# Side-chain swaps in a minibinder against a PilZ domain-containing protein

Target, a PilZ domain-containing protein: MFTDDKRNFRRMQINTPAKLTTIEPIAGLNYNAECVDLSATGLSLHLDELLEPNSILLVHIDSTHPSIAPLDATAKVIRASKEDDGTITAGLEIIQFN

Starting minibinder: SKKKEILEAIEERFEEEGVDYINDDEKIINIIKETLKEKLGVDDKIIEEKEEKMKERLKEEGGFLGALRIIANFVKEVLEKLQ

This is the structural model for those sequences.
């Protein structure tokens, strides 16, 4: 049986919890999200709230495997939309890893 | 931005060559160096000054998230040096 433990640097489908904290334009709002996939330049999220495009956020993702440091990044919301099934999605550009 | 352009080029090469983020540290480093020279025209000396630290950090990291951070921060540091 194949595992889906991919070790390639393709856009990784990781499906892990992410915590978001707004910085700009309004600071201090918190959201819980699922990070669907991740690369060095961006990430895709599923969440329950529609994010404001061009917002700057702190993104925190815990490791999905043992002994791996969590990821903290500053990111900008590039797109946000509501799917037909009610799922809200967002695409973020990573400005920097913290 | 220039950083984003460089990182996208690096990740494209990783995908094309099937780079394994756990086992292919030398290949990772070589692709990064080649891309930086191609995109920035930088002297090997600038890259070599920072290369050993990056190599050490990649060996210590066993995961995808840490590798992304290390690679992105290395590119950022090289760009900052050129300013």
């Amino acid at each position: 049986m194949f595992t889906d433990d991919k070790r390639n640097f393709r856009r990784m489908q990781i499906n892990t919890p992410a915590k978001l904290t707004t910085i700009e334009p309004i600071a201090g709002l918190n959201y819980n999200a699922e990070c669907v996939d991740l690369s060095a330049t961006g990430l895709s999220l599923h969440l329950d709230e529609l994010l404001e495009p061009n917002s700057i956020l702190l993104v925190h993702i815990d490791s999905t495997h043992p002994s791996i440091a969590p990821l903290d990044a500053t990111a900008k919301v590039i797109r946000a939309s509501k799917e037909d099934d009610g799922t809200i999605t967002a695409g973020l550009e990573i400005i920097q890893f913290n | 931005s220039k950083k984003k352009e460089i990182l996208e080029a690096i990740e494209e090469r990783f995908e094309e060559e099937g780079v394994d983020y756990i086992n292919d540290d030398e290949k990772i480093i070589n692709i990064i160096k080649e891309t930086l020279k191609e995109k920035l025209g930088v002297d090997d000396k600038i890259i070599e000054e920072k290369e050993e630290k990056m190599k050490e950090r990649l060996k210590e990291e066993g995961g995808f998230l840490g590798a992304l951070r290390i690679i992105a921060n290395f590119v950022k540091e090289v760009l900052e040096k050129l300013q």

All structures and binding changes described here are computational predictions, not measurements.

## Variant 1: E15->W and L65->Y

Predicted affinity is higher with the binder swaps E15->W and L65->Y. On helix 4, L65 touches only target L71, whereas tyrosine also reaches target I14, L38 and T64 and hydrogen-bonds to the D62 backbone. On helix 1, position 15 trades a salt bridge with target R10 for packing against F9. The broader tyrosine contacts plausibly drive the gain, although this variant does not separate the swaps. Both enter the parent sequence.

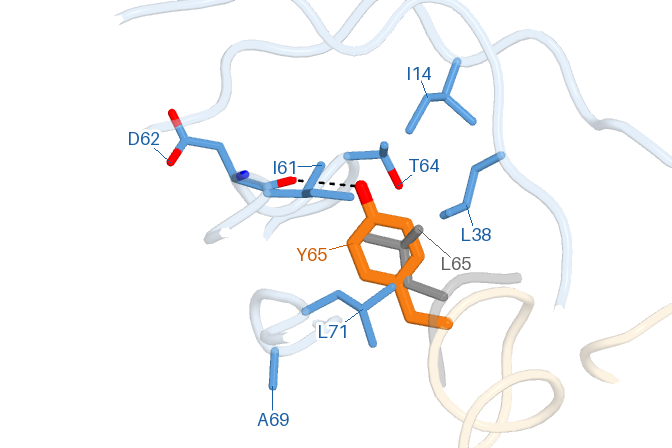
L65->Y near target I14, L38, D62 and L71, with the old side chain gray, the new one orange and target residues blue. Dashes in these pictures mark polar contacts in a single prediction; the description keeps to bonds found in a majority of the models.

## Variant 2: F64->Y

F64->Y is predicted to be neutral. This helix 4 ring stays against target M12 and L38, gaining a hydrogen bond to the L38 backbone but losing I14. The changes may cancel, and the parent sequence keeps F64.

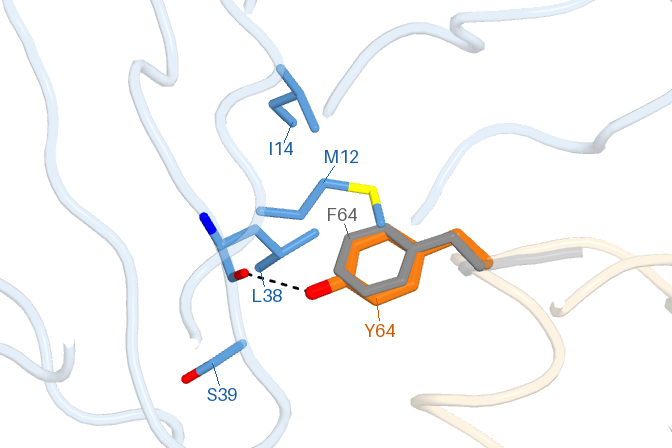
F64->Y beside target M12, I14 and L38.

## Variant 3: E8->R, E11->Y, Y65->A and R69->M

Together, E8->R, E11->Y, Y65->A and R69->M are computed to be strongly unfavorable. The binder cannot be placed reliably, so its new contacts are unknown. Besides removing the Y65 ring, the swaps replace E11, which hydrogen-bonds to the target A40 backbone, and R69, which rests on target F97. Binder E8 has little contact to lose. No single swap can be blamed, and none is kept.

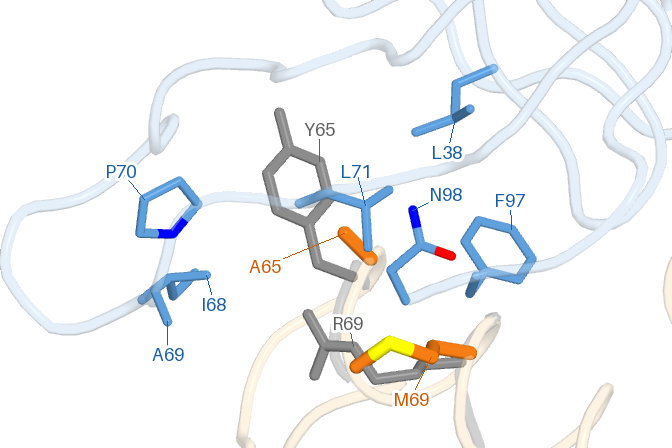
Y65->A and R69->M overlaid on the parent pose, near target L38, L71 and F97.

## Variant 4: K3->V

Predicted affinity is essentially unchanged by K3->V. Lysine on helix 1 hydrogen-bonds to the target I95 backbone, while valine finds no lasting partner, suggesting that this bond contributes little. The parent sequence stands.

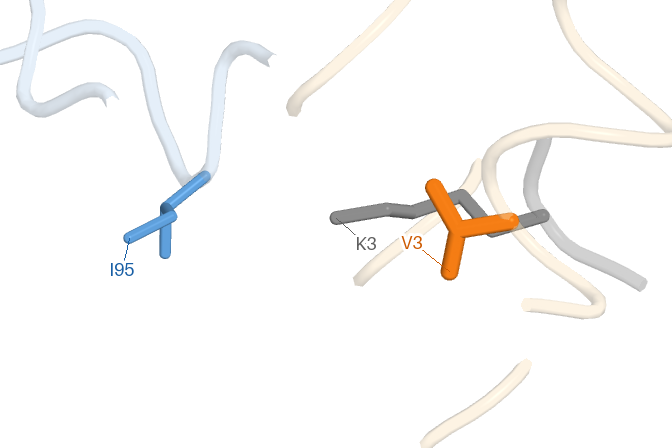
K3->V next to target I95.

## Variant 5: K4->R and Y65->A

The modelled interface deteriorates sharply with K4->R and Y65->A. R4 on helix 1 retains contact with target T41 and adds a salt bridge to E93, but A65 reaches only target L71. The binder shifts, and its L7 leaves target A40. The salt bridge apparently cannot compensate for the missing ring, and neither swap is retained.

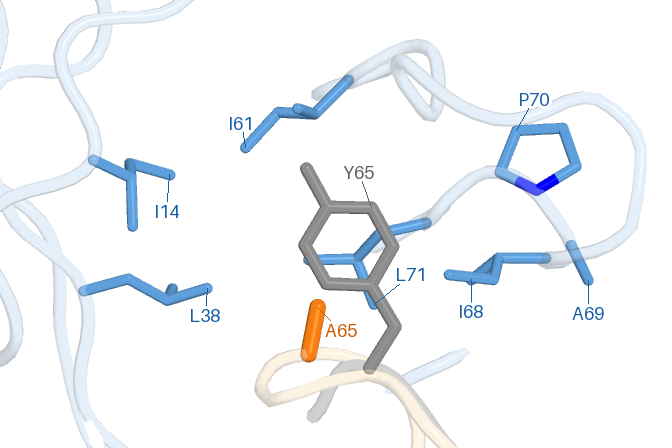
Y65->A among target I14, L38 and L71.

## Variant 6: K4->H and L68->F

K4->H with L68->F is predicted to be highly deleterious. No dependable binding arrangement emerges. In the parent sequence, K4 touches target T41, and L68 on helix 4 sits against target L38, S39, A40 and F97. Phenylalanine may be too bulky there, though its effect is not isolated. Both swaps are dropped.

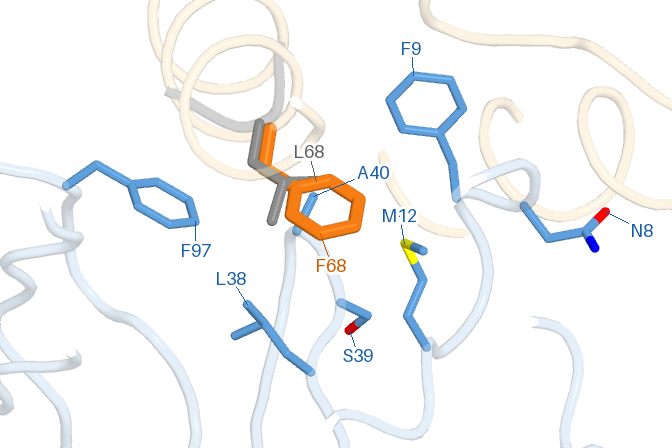
L68->F with target L38, S39, A40 and F97.

## Variant 7: R69->F

Predicted affinity is far lower with R69->F, which is not kept. Arginine lies against target F97, but an aromatic replacement leaves the binder's placement uncertain. The site may need a flexible chain with a charged tip, which a rigid, nonpolar ring cannot supply.

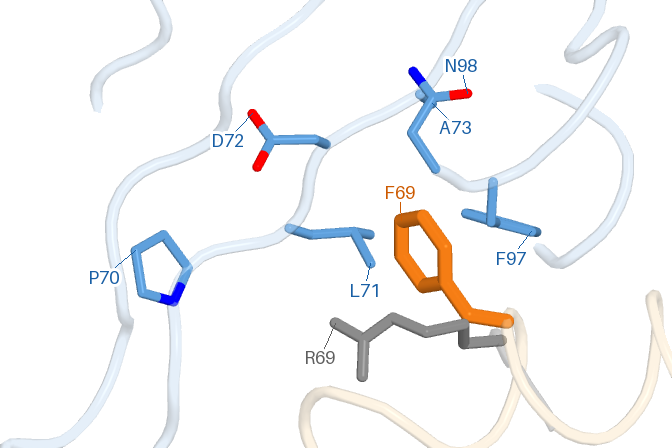
R69->F superimposed on the parent pose, near target L71, F97 and N98.

## Variant 8: Y65->A

Y65->A alone is computed to be strongly unfavorable. Alanine keeps target L71 but loses I14, L38, T64 and the hydrogen bond to D62, and the binder moves. This isolates the importance of the tyrosine, which probably anchors helix 4 by covering a hydrophobic patch while its hydroxyl meets a polar backbone group. Y65 stays.

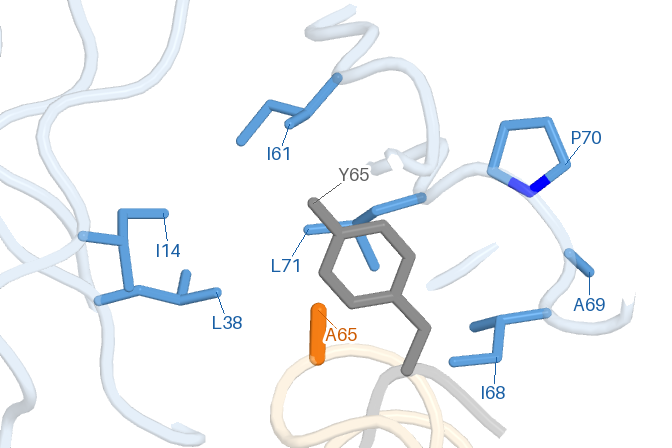
Y65->A facing target I14, L38, P70 and L71.

## Variant 9: E8->D and Y65->A

With E8->D and Y65->A, predicted affinity is much lower. D8 on helix 1 hydrogen-bonds to target T41, which glutamate only grazes, while A65 again holds only target L71. The displaced binder brings its F14 and V19 against target F9 but pulls its L68 off target F97. Removing the tyrosine is enough to explain the loss, and the parent sequence is unchanged.

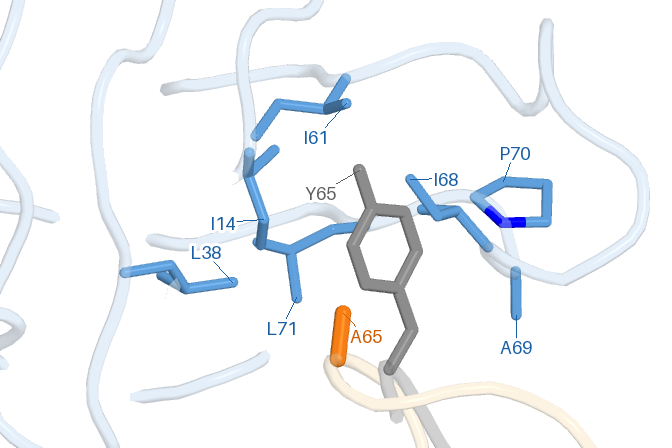
Y65->A alongside target I14, L38, I61 and L71.

## Variant 10: K4->E, W15->E, F64->N and Y65->A

The combination of K4->E, W15->E, F64->N and Y65->A is predicted to be severely deleterious. The complex has no well-defined geometry. Small or polar residues replace the rings that cover target F9, M12, I14 and L38, and E4 might also repel target E93. Lost hydrophobic packing is a likely cause, and the variant is discarded.

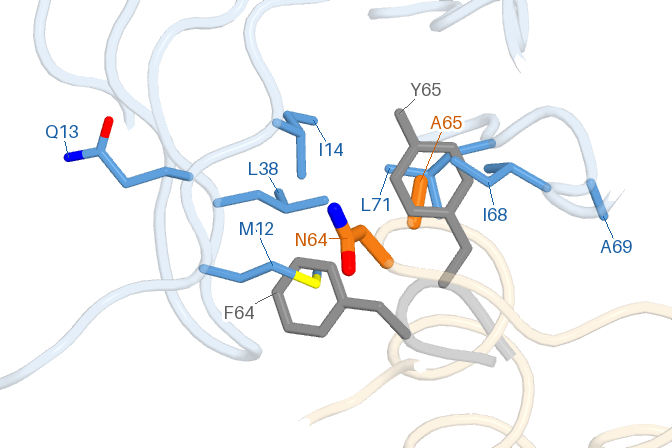
Y65->A and F64->N near target M12, I14, L38 and L71.

## Variant 11: L7->D

The single swap L7->D makes the modelled interface deteriorate greatly. Leucine on helix 1 covers target A40 and T41, whereas the aspartate variant cannot be positioned with confidence. Burying a charge against these small, uncharged residues is probably costly. L7 is retained.

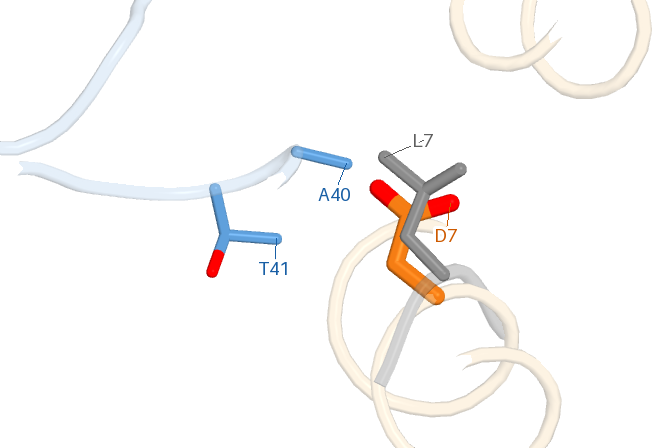
L7->D laid onto the parent pose, beside target A40 and T41.

## Variant 12: E8->P, E11->P, Y65->R and R69->M

Predicted affinity is far lower for E8->P, E11->P, Y65->R and R69->M together. With no reliable model of the complex, the reasons are tentative. Prolines probably disrupt helix 1, R65 brings charge to the tyrosine's hydrophobic site, and M69 removes the charge beside target F97. None is carried forward.

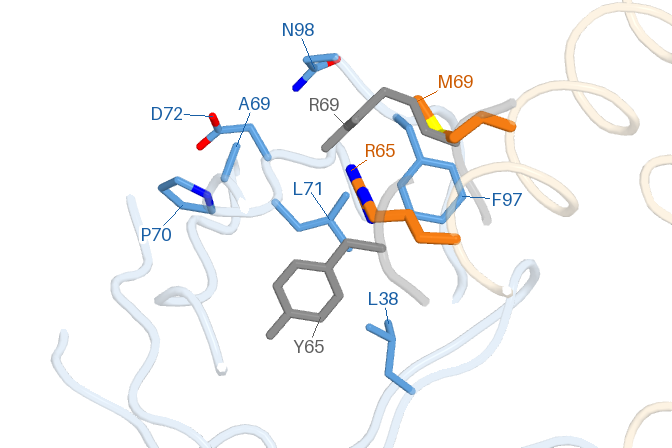
Y65->R and R69->M overlaid on the parent pose, with target L38, L71 and F97.

## Variant 13: R69->K

Predicted affinity is far higher with R69->K. Lysine preserves the contact with target F97 and adds L71, perhaps because its slimmer tip fits where arginine's broad guanidinium does not. Elsewhere, binder E8 and E11 replace W15 against target F9, and binder K3 loses its hydrogen bond. K69 joins the parent sequence.

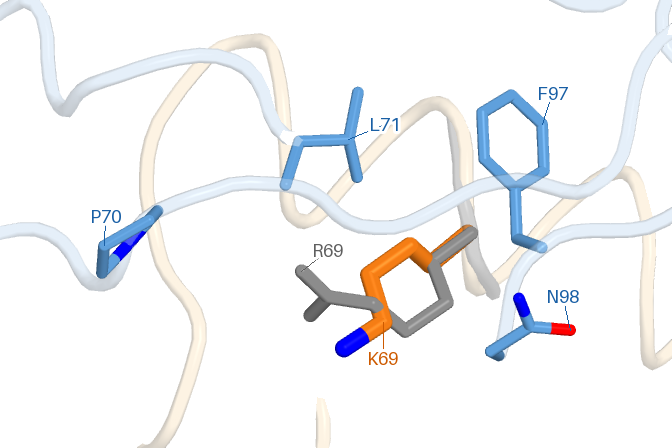
R69->K among target P70, L71, F97 and N98.

## Variant 14: F64->Y

In the updated parent sequence, F64->Y is computed to be unfavorable. The local trade matches variant 2, with a hydrogen bond to target L38 gained and contact with I14 lost. Here, however, binder L7 also leaves target A40, and binder E8 and E11 leave target F9. This rearrangement of helix 1 may account for the difference, and the swap is not adopted.

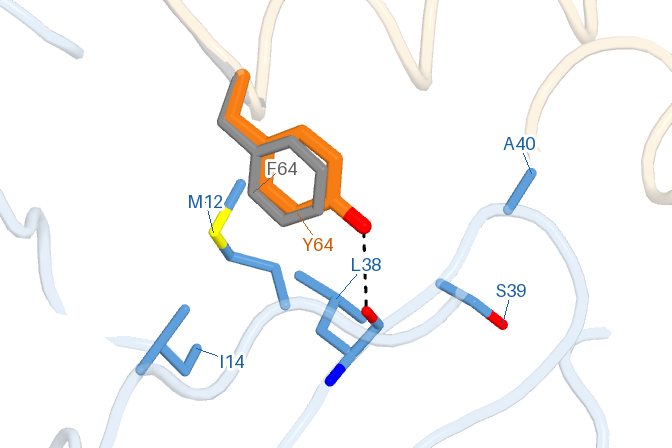
F64->Y with target M12, I14, L38 and A40.

## Variant 15: L7->Q and Y65->V

L7->Q with Y65->V is predicted to be strongly deleterious. Q7 exchanges leucine's packing for a hydrogen bond to the target A40 backbone. V65 touches only target I68, giving up I14, L38, P70, L71 and the bond to D62, and the binder shifts. Valine, like alanine, seems too short for this site, though Q7 may share responsibility. Neither is kept.

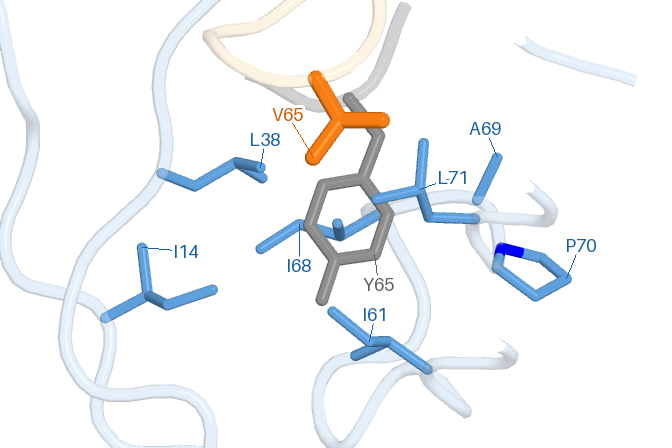
Y65->V near target I14, L38, I68 and L71.

## Variant 16: K3->Y, K4->H, E8->W and Y21->V

The modelled interface deteriorates markedly with K3->Y, K4->H, E8->W and Y21->V. Y3, like lysine, only brushes target I95. H4 moves from target T41 to E93 and the I94 backbone, and W8 keeps target F9 while adding T41. Loop residue 21 loses target M12, and binder L68 and I71 lose target F97 and A40, respectively. These losses may outweigh the gains, but the contacts do not settle the cause. The parent sequence stands.

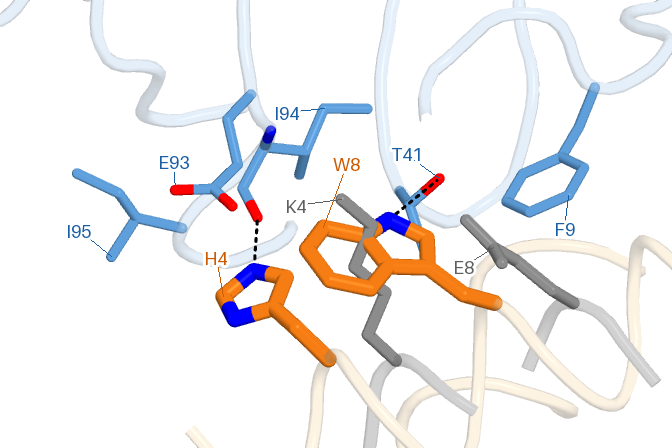
K4->H and E8->W beside target F9, T41, E93 and I94.

## Variant 17: F64->Y, L68->I, I71->M and A72->S

The modelled interface improves with F64->Y, L68->I, I71->M and A72->S, all on helix 4. Y64 again trades target I14 for a hydrogen bond to L38. Binder I68 keeps target L38, A40 and F97 but not S39, M71 largely withdraws from target A40, and S72 stays on target F97. These contacts do not readily explain the gain. Since F64->Y alone is computed to be unfavorable in this background, the other swaps presumably contribute, individually or jointly. All are carried forward.

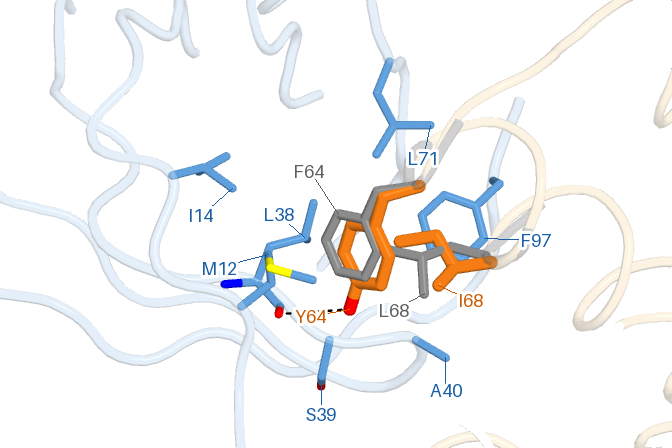
L68->I and F64->Y near target M12, L38, A40 and F97.

## The resulting design

Variant 17 is the best design overall, with far higher predicted affinity than the start. It carries E15->W, F64->Y, L65->Y, L68->I, R69->K, I71->M and A72->S.

Final sequence: SKKKEILEAIEERFWEEGVDYINDDEKIINIIKETLKEKLGVDDKIIEEKEEKMKERLKEEGGYYGAIKIMSNFVKEVLEKLQ

In its confidently modelled interface, binder W15 lies against target R10, R11 and M12, binder E12 forms a salt bridge with target R10, and binder K69 hydrogen-bonds to the target N98 backbone.

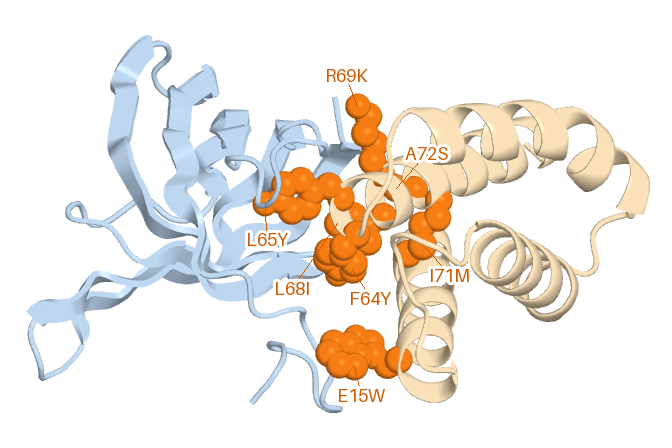
The final complex, with the target pale blue, the binder pale orange and side chains that differ from the start as orange spheres.

## What this target wants from a binder

The predictions favor a helix 4 that covers the target's hydrophobic surface around I14, L38, L71 and F97. Binder position 65 does best with tyrosine, which combines broad packing with a backbone hydrogen bond, and position 69 with lysine. Position 68 suits a branched aliphatic residue, and position 64 an aromatic ring whose hydroxyl has context-dependent value. On helix 1, the favored designs keep hydrophobic L7 against target A40 and T41, and E11 bonded to the target A40 backbone.

The predictions argue against a small residue at binder position 65, phenylalanine at 69 and aspartate at 7. Phenylalanine at 68 and prolines in helix 1 also look risky, although they appear only in combinations. Extra polar contacts from positions 4 and 8 are not predicted to make up for losing Y65.